# Two helices against a putative PemK

A tryptophan stood out from a loop of the target, a putative PemK from Actinomycetes. Beside it lay a short stretch of strand and a patch of leucines, with arginines around the edge. The binder was a 94-residue minibinder that laid two helices across this surface.

The target sequence: MIRGAVYRVDLGEARRGHEQRSRRYGLVLSPTDMAWSVATIVPTSTRAQPAVFRPEIELGGVPTRFLVDQLRSIDVRFLHGEPAYFLHREEFEEVEVAVSRYLGL

The starting binder: SEEERLEAEIDALEQEYNQLVAQFKKYAKKAIRALFAMRREGVSKELSKQLEKAMLSMLKVQKKADKVLNKIIDTADKLDALQGGGDDDDDDDQ

The two are predicted to dock like this:
């Protein structure tokens, strides 16, 4: 997994009365090291509601919210395929600042 | 009453969920501090172990929090059925 890359992710947690079939994407925050079984990700969405910890960054011309308030650890087997996007340094730093503020760091 | 029991159960589950969220944030802070230390000091065996341990702890707490959240949803659905069902709850739910 590559730090700063956006991957397709399987977030297949069961929800009552809701199907977890939609394709989701996530930004990898953890270092590029394939020896680990887990990665830290920030999910993304083009449809999520605005919130305090959801910076918006344009990916491929599409406004995309980075859901810092849904930060999570995930088994790397649920990250699929090649990276869809790579954030520029300034964009990645914006997300990291939001993560720090969300966590009170 | 059954309604009062379900409401009390939801309150207790929400308190448990909030504790798990706080625990999750504690581990998330450890993970993010380790990431920042690696950027500042470079990758080391000790920092890598600290980060991996924190991420695994986050995953464990996430799984617990998800289970509690599902119980809240299930209990809220039962409460909604009682409130939306009106007088039809006399069938045999004693």
């Amino acid at each position: 997994m590559i730090r700063g890359a956006v991957y397709r992710v399987d977030l297949g947690e069961a929800r009552r009365g809701h199907e977890q079939r939609s394709r989701r994407y996530g930004l990898v925050l953890s270092p590029t090291d394939m020896a680990w079984s887990v990665a830290t990700i920030v999910p993304t969405s083009t449809r999520a509601q605005p919130a305090v910890f959801r910076p918006e960054i344009e990916l491929g011309g599409v406004p995309t919210r980075f859901l810092v308030d849904q930060l999570r650890s995930i088994d790397v087997r649920f990250l699929h395929g090649e990276p869809a996007y790579f954030l520029h340094r300034e964009e990645f730093e914006e997300v990291e600042v939001a993560v720090s503020r969300y966590l009170g760091l | 009453s059954e309604e009062e029991r379900l409401e009390a159960e939801i309150d207790a589950l929400e308190q448990e969920y909030n504790q798990l969220v706080a625990q999750f944030k504690k581990y998330a802070k450890k993970a993010i501090r380790a990431l920042f230390a690696m950027r500042r000091e470079g990758v080391s065996k000790e920092l890598s172990k600290q980060l991996e341990k924190a991420m695994l702890s986050m995953l464990k707490v996430q799984k617990k929090a998800d289970k509690v959240l599902n119980k809240i949803i299930d209990t809220a659905d039962k409460l909604d059925a009682l409130q939306g069902g009106g007088d039809d709850d006399d069938d045999d739910d004693q």

All structures and outcomes here were computed, with effects on binding predicted from modelled interfaces rather than measured.

The binder's first helix faced the target's Val99, Leu103 and Leu105. Its second ran from that tryptophan, the target's Trp36, past Val38 and Ser73 to Arg16. Each trial edited the best binder so far, which I call the template, and was compared with it.

## The flank near the target's Arg16 and Arg72

Trial 1 changed Ile73 to Val, far along the binder's second helix, where the isoleucine rested against the target's Arg16. The edit was predicted to be neutral, so the template stayed. Valine kept no steady contact, which suggested that the original one contributed little.

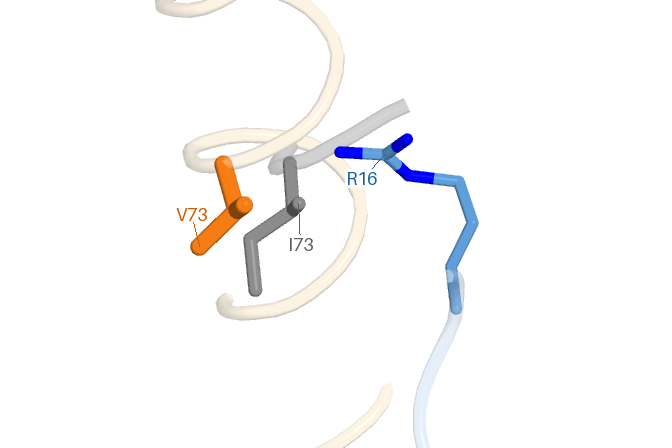
Ile73 to Val beside the target's Arg16, with the old side chain gray, the new one orange and target residues blue. These views use one predicted model apiece and draw its polar contacts as dashes; the discussion ignores those that don't recur across predictions.

Trial 2 changed Phe24 to Tyr in the first helix, where the ring lay against the target's Arg72. This ranked worse and was dropped. Tyrosine leaned on the target's Leu71 instead, as did the binder's Ile32. Perhaps the added hydroxyl made the ring too long for its old place.

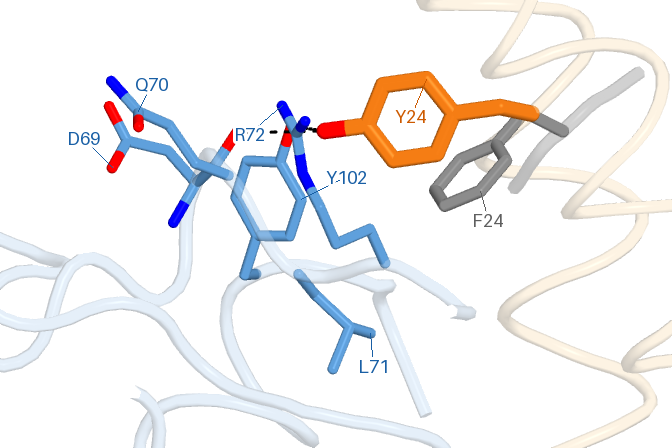
Phe24 to Tyr near the target's Leu71, Arg72 and Tyr102.

Trial 3 returned to the neighbor of the target's Arg16, changing Ile73 to Lys. It was predicted to be harmless but was not kept. Lysine found no lasting partner, and a flexible side chain at the rim could probably turn its charge toward solvent.

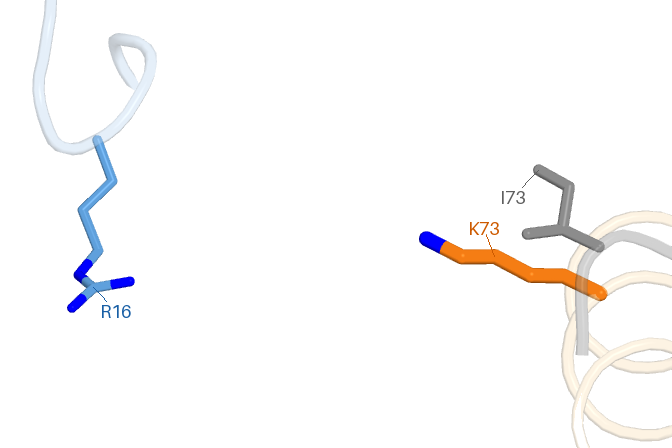
Ile73 to Lys beside the target's Arg16.

In trial 4, Asn70 to Arg replaced a second-helix residue that only grazed the target's Arg15. The ranking was essentially unchanged, and so was the template. Arginine did form a salt bridge with the target's Glu13, but exposed ion pairs compete with water and often gain little.

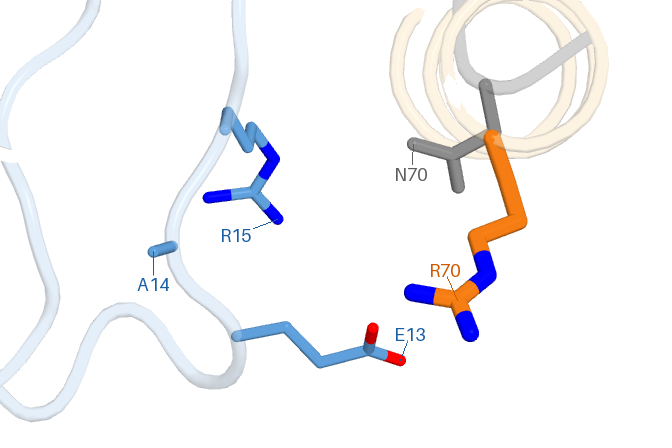
Asn70 to Arg near the target's Glu13, Ala14 and Arg15.

## The faces of the two helices

Trial 5 combined Arg33 to Leu, Arg39 to Lys and Leu59 to Met. Arg33 had touched the target's Leu105, and Leu59 its Ser73. Arg39 had paired with the target's Glu96 while lying against the like-charged Arg3. The set was predicted to be neutral and was left behind. Leucine kept the Leu105 contact, lysine kept both the attraction and the repulsion, and methionine also reached the target's Val38 and Ile74. The binder's Lys29 gained a backbone hydrogen bond to the target while Met55 lost one, so gains and losses may have cancelled.

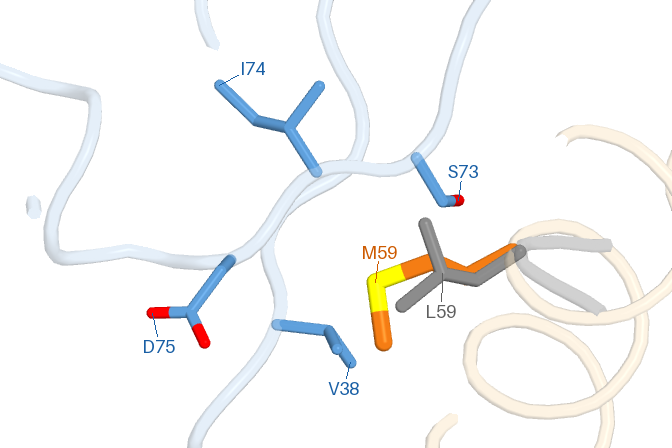
Leu59 to Met among the target's Val38, Ser73 and Ile74.

Trial 6 joined Phe24 to Tyr, Lys25 to Gln and Leu59 to Phe. The old residues had rested on the target's Arg72, its Tyr102 and Leu103, and its Ser73, respectively. This was expected to reduce affinity greatly and was discarded. Tyrosine hydrogen-bonded to the backbone of the target's Leu71, and phenylalanine spread over Val38, Ser73 and Ile74, but glutamine only skimmed Tyr102 and Leu103. The tyrosine had already ranked worse alone, and weaker packing at binder position 25 or crowding at 59 may have added to the cost.

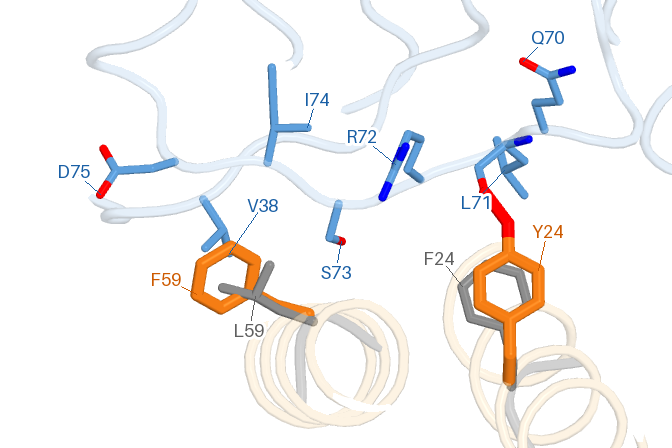
Leu59 to Phe and Phe24 to Tyr near the target's Val38, Leu71, Arg72 and Ser73.

Trial 7, Asp77 to Glu, lengthened a second-helix acid that formed a salt bridge with the target's Arg16. The prediction was neutral, and the template stood. Glutamate held no steady contact, and the binder's Met55 slipped off the target's Thr40. The salt bridge was apparently dispensable.

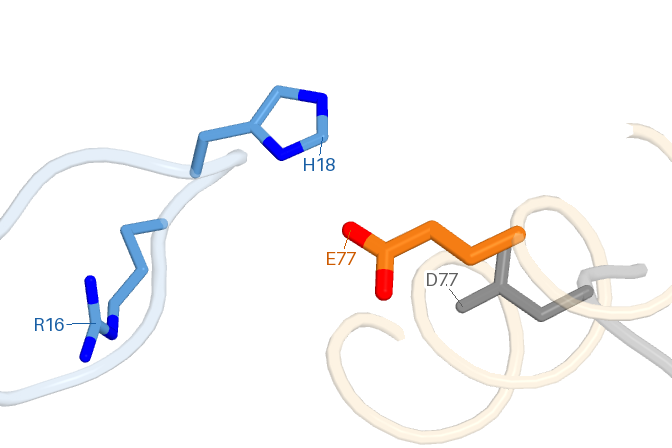
Asp77 to Glu near the target's Arg16 and His18.

Trial 8 made three second-helix edits: Ser48 to Ile, Met55 to Phe and Asp66 to Gln. Ser48 had touched the target's Trp36, and Asp66 had sat near the like-charged Glu13. Met55 had nestled among the target's Ser30, Trp36, Val38, Ala39 and Thr40, with a backbone hydrogen bond to Ser73. The variant ranked far worse and was dropped. It could not be placed on the target with confidence, so there were no new contacts to read. A rigid ring in the methionine's close quarters was a plausible culprit, though it was not tested alone.

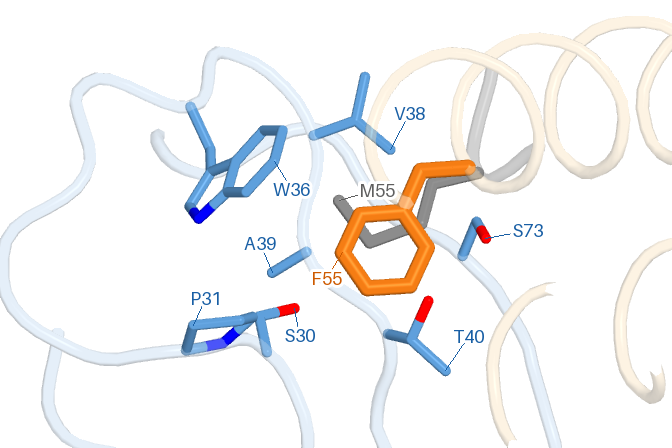
Met55 to Phe among the target's Ser30, Trp36, Val38, Thr40 and Ser73.

## The first helix and the target's leucines

Trial 9 brought together Ile32 to Val, Leu35 to Ile and Arg39 to Ile. Ile32 had sat on the target's Val99, Leu103 and Leu105, Leu35 on its Leu29, Ser30 and Pro31, and Arg39 between its Arg3 and Glu96. The combination was predicted to be beneficial and became the template. Val32 kept the same partners, Ile35 traded Pro31 for Thr40, and Ile39 lay against Arg3, giving up the salt bridge along with the repulsion. The binder's Met38 settled onto the target's Pro31 and Trp36, while Lys25 left Leu103. Charge relief and a closer nonpolar fit were both plausible reasons, but no single edit could be credited.

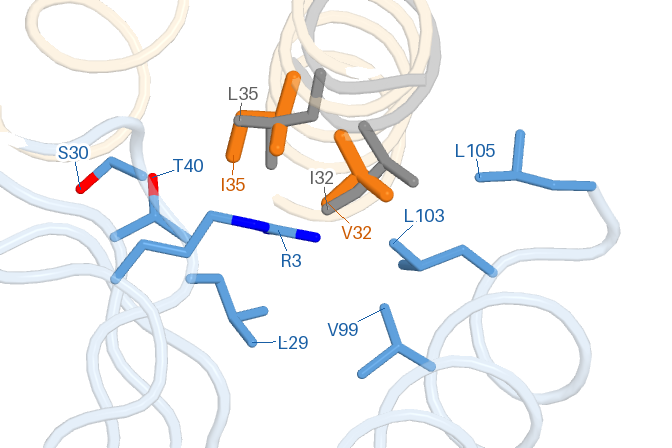
Ile32 to Val and Leu35 to Ile near the target's Leu29, Thr40, Val99, Leu103 and Leu105.

Trial 10 changed Arg33 to Lys where it touched the target's Leu105. It was predicted to be harmless and was not adopted. Lysine made the same contact, as leucine had earlier, so the carbon stem probably mattered more than the tip.

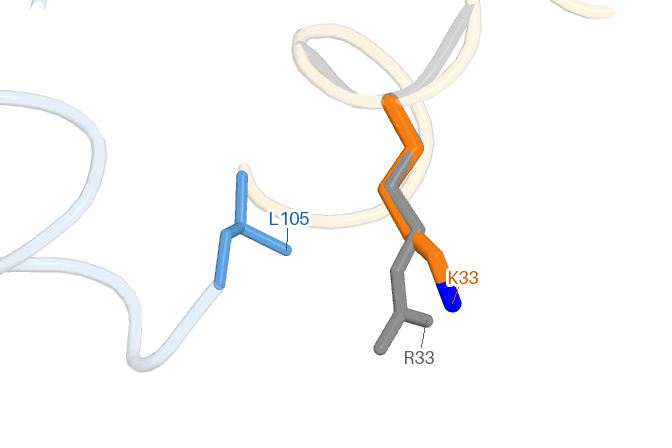
Arg33 to Lys against the target's Leu105.

Trial 11 changed Phe24 to His, at a ring that in this template rested on the target's Leu71. The edit was expected to enhance affinity and was carried forward. Histidine merely brushed the target's Leu71 and Arg72, and the new contacts arose elsewhere. The binder's Lys25 hydrogen-bonded to the backbone of the target's Tyr102 and regained Leu103, and Phe36 met Leu105, although Ala28 lost Leu103. The smaller ring may have let the helix settle more favorably.

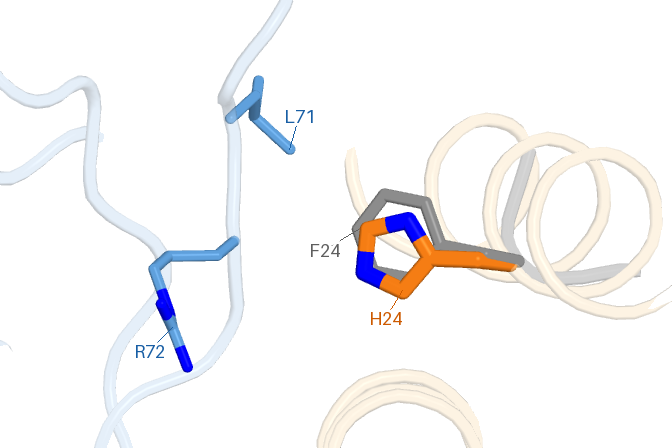
Phe24 to His near the target's Leu71 and Arg72.

## The target's strands and the surrounding rim

Trial 12 repeated Ile73 to Val, with the isoleucine now resting on the target's Arg15. The result ranked level with the template, which was retained. Valine scarcely reached Arg15, while the binder's Gln62 gained packing on the target's Ser73. This end of the helix again seemed to matter little.

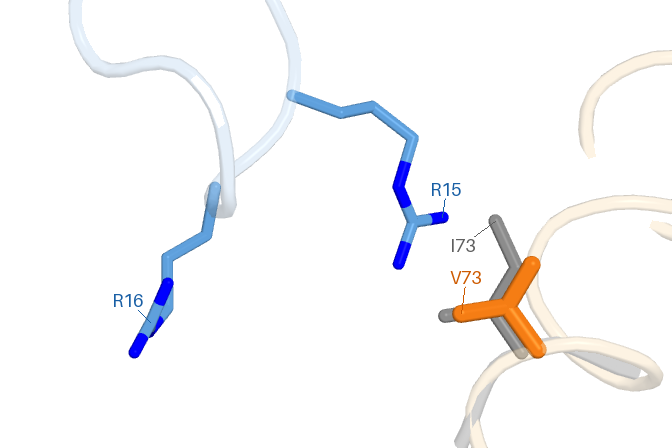
Ile73 to Val near the target's Arg15 and Arg16.

Trial 13 combined Lys29 to Trp, Ile39 to Gln and Met55 to Phe. Lys29 had touched the target's Leu105, Ile39 its Arg3, and Met55 its Trp36, Val38, Ala39, Thr40 and Ser73. The set was predicted to be deleterious and was rejected. Tryptophan covered Leu103 and Leu105, glutamine stayed on Arg3, and the binder's Asp66 paired with the target's Arg72. Phenylalanine, however, kept only Trp36 and Val38, and the backbone hydrogen bond vanished. That shallower fit was a likely cause, though the other edits could have contributed.

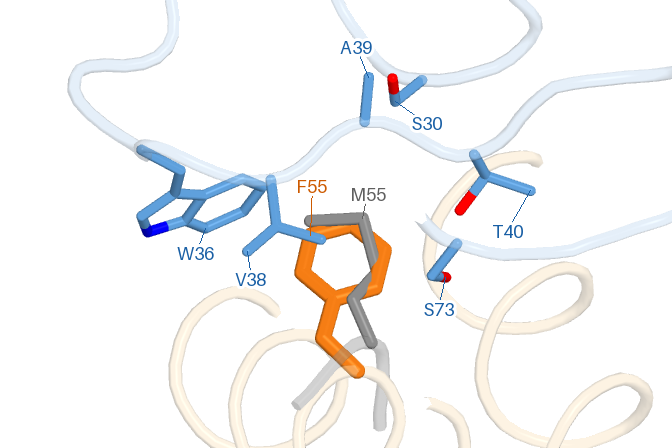
Met55 to Phe near the target's Trp36, Val38, Ala39, Thr40 and Ser73.

Trial 14 tried His24 to Trp, Ala31 to Ser and Ile39 to Lys. His24 had been just within reach of the target's Leu71 and Arg72, Ala31 had grazed its Thr40, and Ile39 had lain on its Arg3. Together they were predicted to be harmful, and none was kept. Tryptophan pressed on the target's Leu71 and Tyr102 and hydrogen-bonded to the Leu71 backbone, but the binder's Lys25 lost Tyr102 and Phe36 lost Leu105. Serine changed little, and lysine restored both the Glu96 salt bridge and the Arg3 repulsion. Bulk at binder position 24, the returning charge, or both may have been responsible.

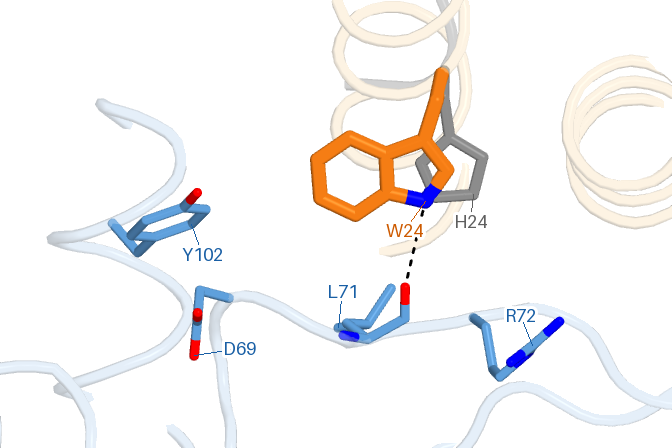
His24 to Trp near the target's Leu71, Arg72 and Tyr102.

Trial 15, Leu69 to Ala, trimmed a second-helix residue with no steady target contact. It was predicted to be neutral and was set aside. Alanine had no partner either, so the interface had little to lose.

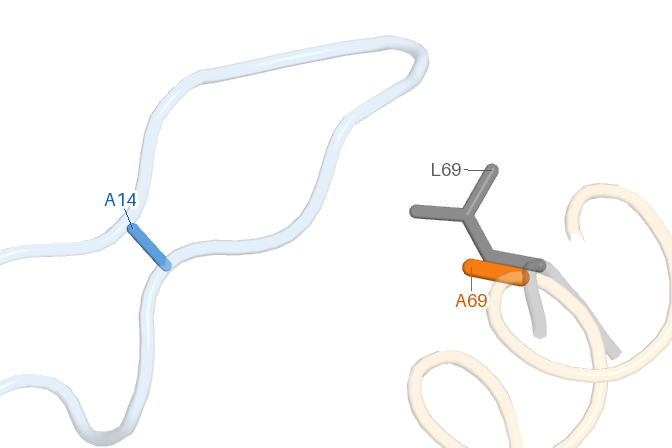
Leu69 to Ala near the target's Ala14.

Trial 16 changed Ser57 to Ala, at another second-helix position clear of the target. The ranking held steady and the template stayed. Alanine generally suits a helix, but it added no contact here.

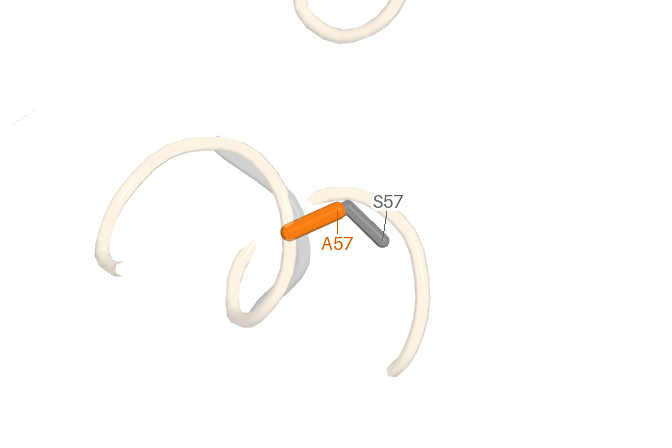
Ser57 to Ala, with no target residue close enough to be drawn.

Trial 17 grouped Ser48 to Glu, Leu59 to Val and Leu69 to Asp. Ser48 had lightly touched the target's Met34 and Trp36, Leu59 had rested on its Ser73, and Leu69 had been free. The group was predicted to be harmless, without displacing the template. Glutamate lay against Met34 and Trp36, valine kept Ser73, and the binder's Asp69 and Glu14 both paired with the target's Arg16. Meanwhile the binder's Met38 lost Pro31, and Met55 lost Thr40 and its backbone hydrogen bond. Gains at the rim may have offset losses in the middle.

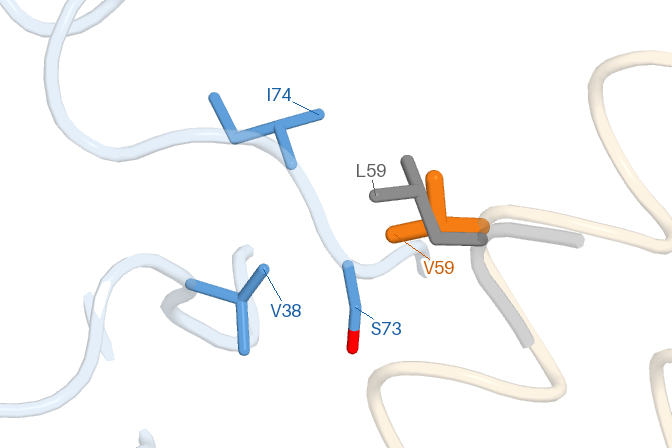
Leu59 to Val near the target's Val38, Ser73 and Ile74.

Trial 18 made the single edit Met55 to Tyr, where methionine fitted against the target's Trp36, Val38, Ala39 and Thr40 and made its backbone hydrogen bond to Ser73. It was expected to reduce affinity and was dropped. Tyrosine hydrogen-bonded to the target's Ser30 and touched Trp36, Val38 and Ser73, but missed Ala39 and Thr40. Despite some new contacts elsewhere, the binder's Ile35 lost the target's Leu29, and Leu51 lost Pro31. As with phenylalanine, a stiff ring seemed unable to follow a surface that flexible methionine could.

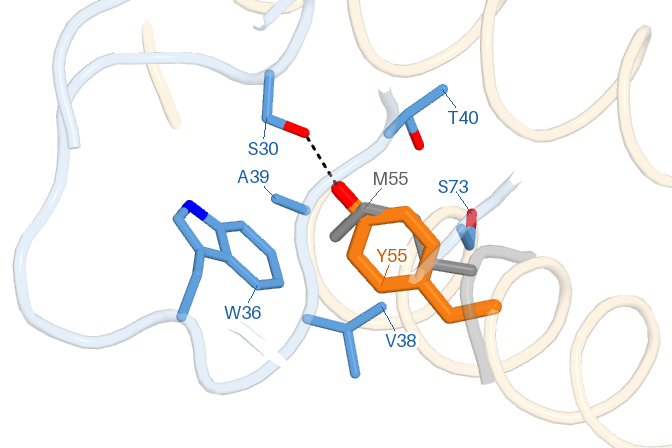
Met55 to Tyr among the target's Ser30, Trp36, Val38, Thr40 and Ser73.

## The target's C-terminal end

Trial 19 combined Lys25 to Phe, Arg33 to Met and Phe36 to Tyr. Lys25 had held the target's Tyr102 and Leu103, Arg33 its Leu105, and Phe36 its Glu96 and Leu105. The predicted effect was neutral, leaving the template in place. Phe25 kept the packing but not the hydrogen bond to Tyr102, Met33 stayed on Leu105, and Tyr36 hydrogen-bonded to the backbone of Glu96. With the nonpolar cover preserved, one hydrogen bond may simply have replaced another.

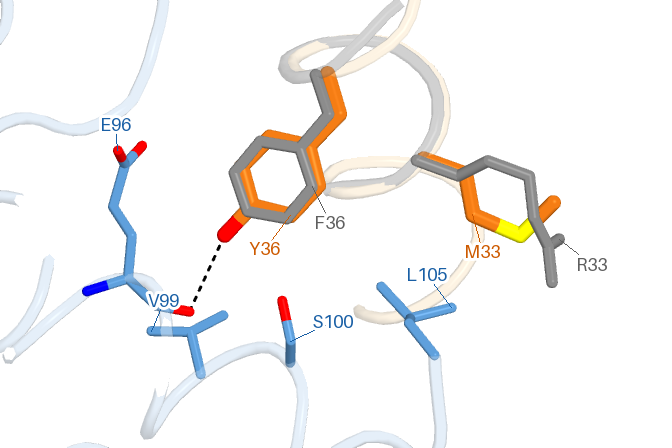
Phe36 to Tyr and Arg33 to Met near the target's Glu96, Val99 and Leu105.

## What the target wanted

The best design was the template from trial 11, carrying Phe24 to His, Ile32 to Val, Leu35 to Ile and Arg39 to Ile. It ranked better than the start, and its interface was predicted with confidence.

Its sequence: SEEERLEAEIDALEQEYNQLVAQHKKYAKKAVRAIFAMIREGVSKELSKQLEKAMLSMLKVQKKADKVLNKIIDTADKLDALQGGGDDDDDDDQ

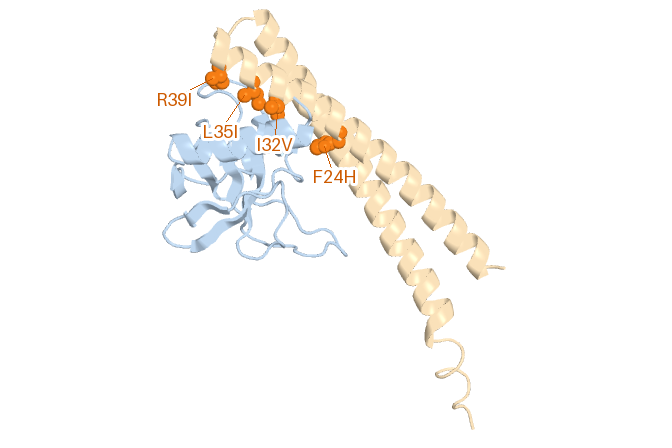
The final complex, with the target pale blue, the binder pale orange and the side chains that differ from the start as orange spheres.

On the first helix, the predictions favored compact nonpolar side chains as a set: Val32 on the target's Val99, Leu103 and Leu105, Ile35 on its Leu29 and Thr40, and uncharged Ile39 beside its Arg3. They preferred histidine at binder position 24, with Lys25 reaching the target's Tyr102 and Phe36 its Leu105. Binder position 33 accepted several side chains with a carbon stem.

On the second helix, they favored flexible Met55 against the target's Trp36 and the strand from Val38 to Thr40. The binder's Met38, Leu51 and Glu52 also covered Trp36, while Met58, Leu59 and Gln62 lined the target's Arg72 and Ser73, though most of these were never varied.

Extra salt bridges at the rim brought no predicted gain. What the predictions argued against was an aromatic ring at binder position 55, or a ring larger than phenylalanine at position 24, even when it offered a new hydrogen bond.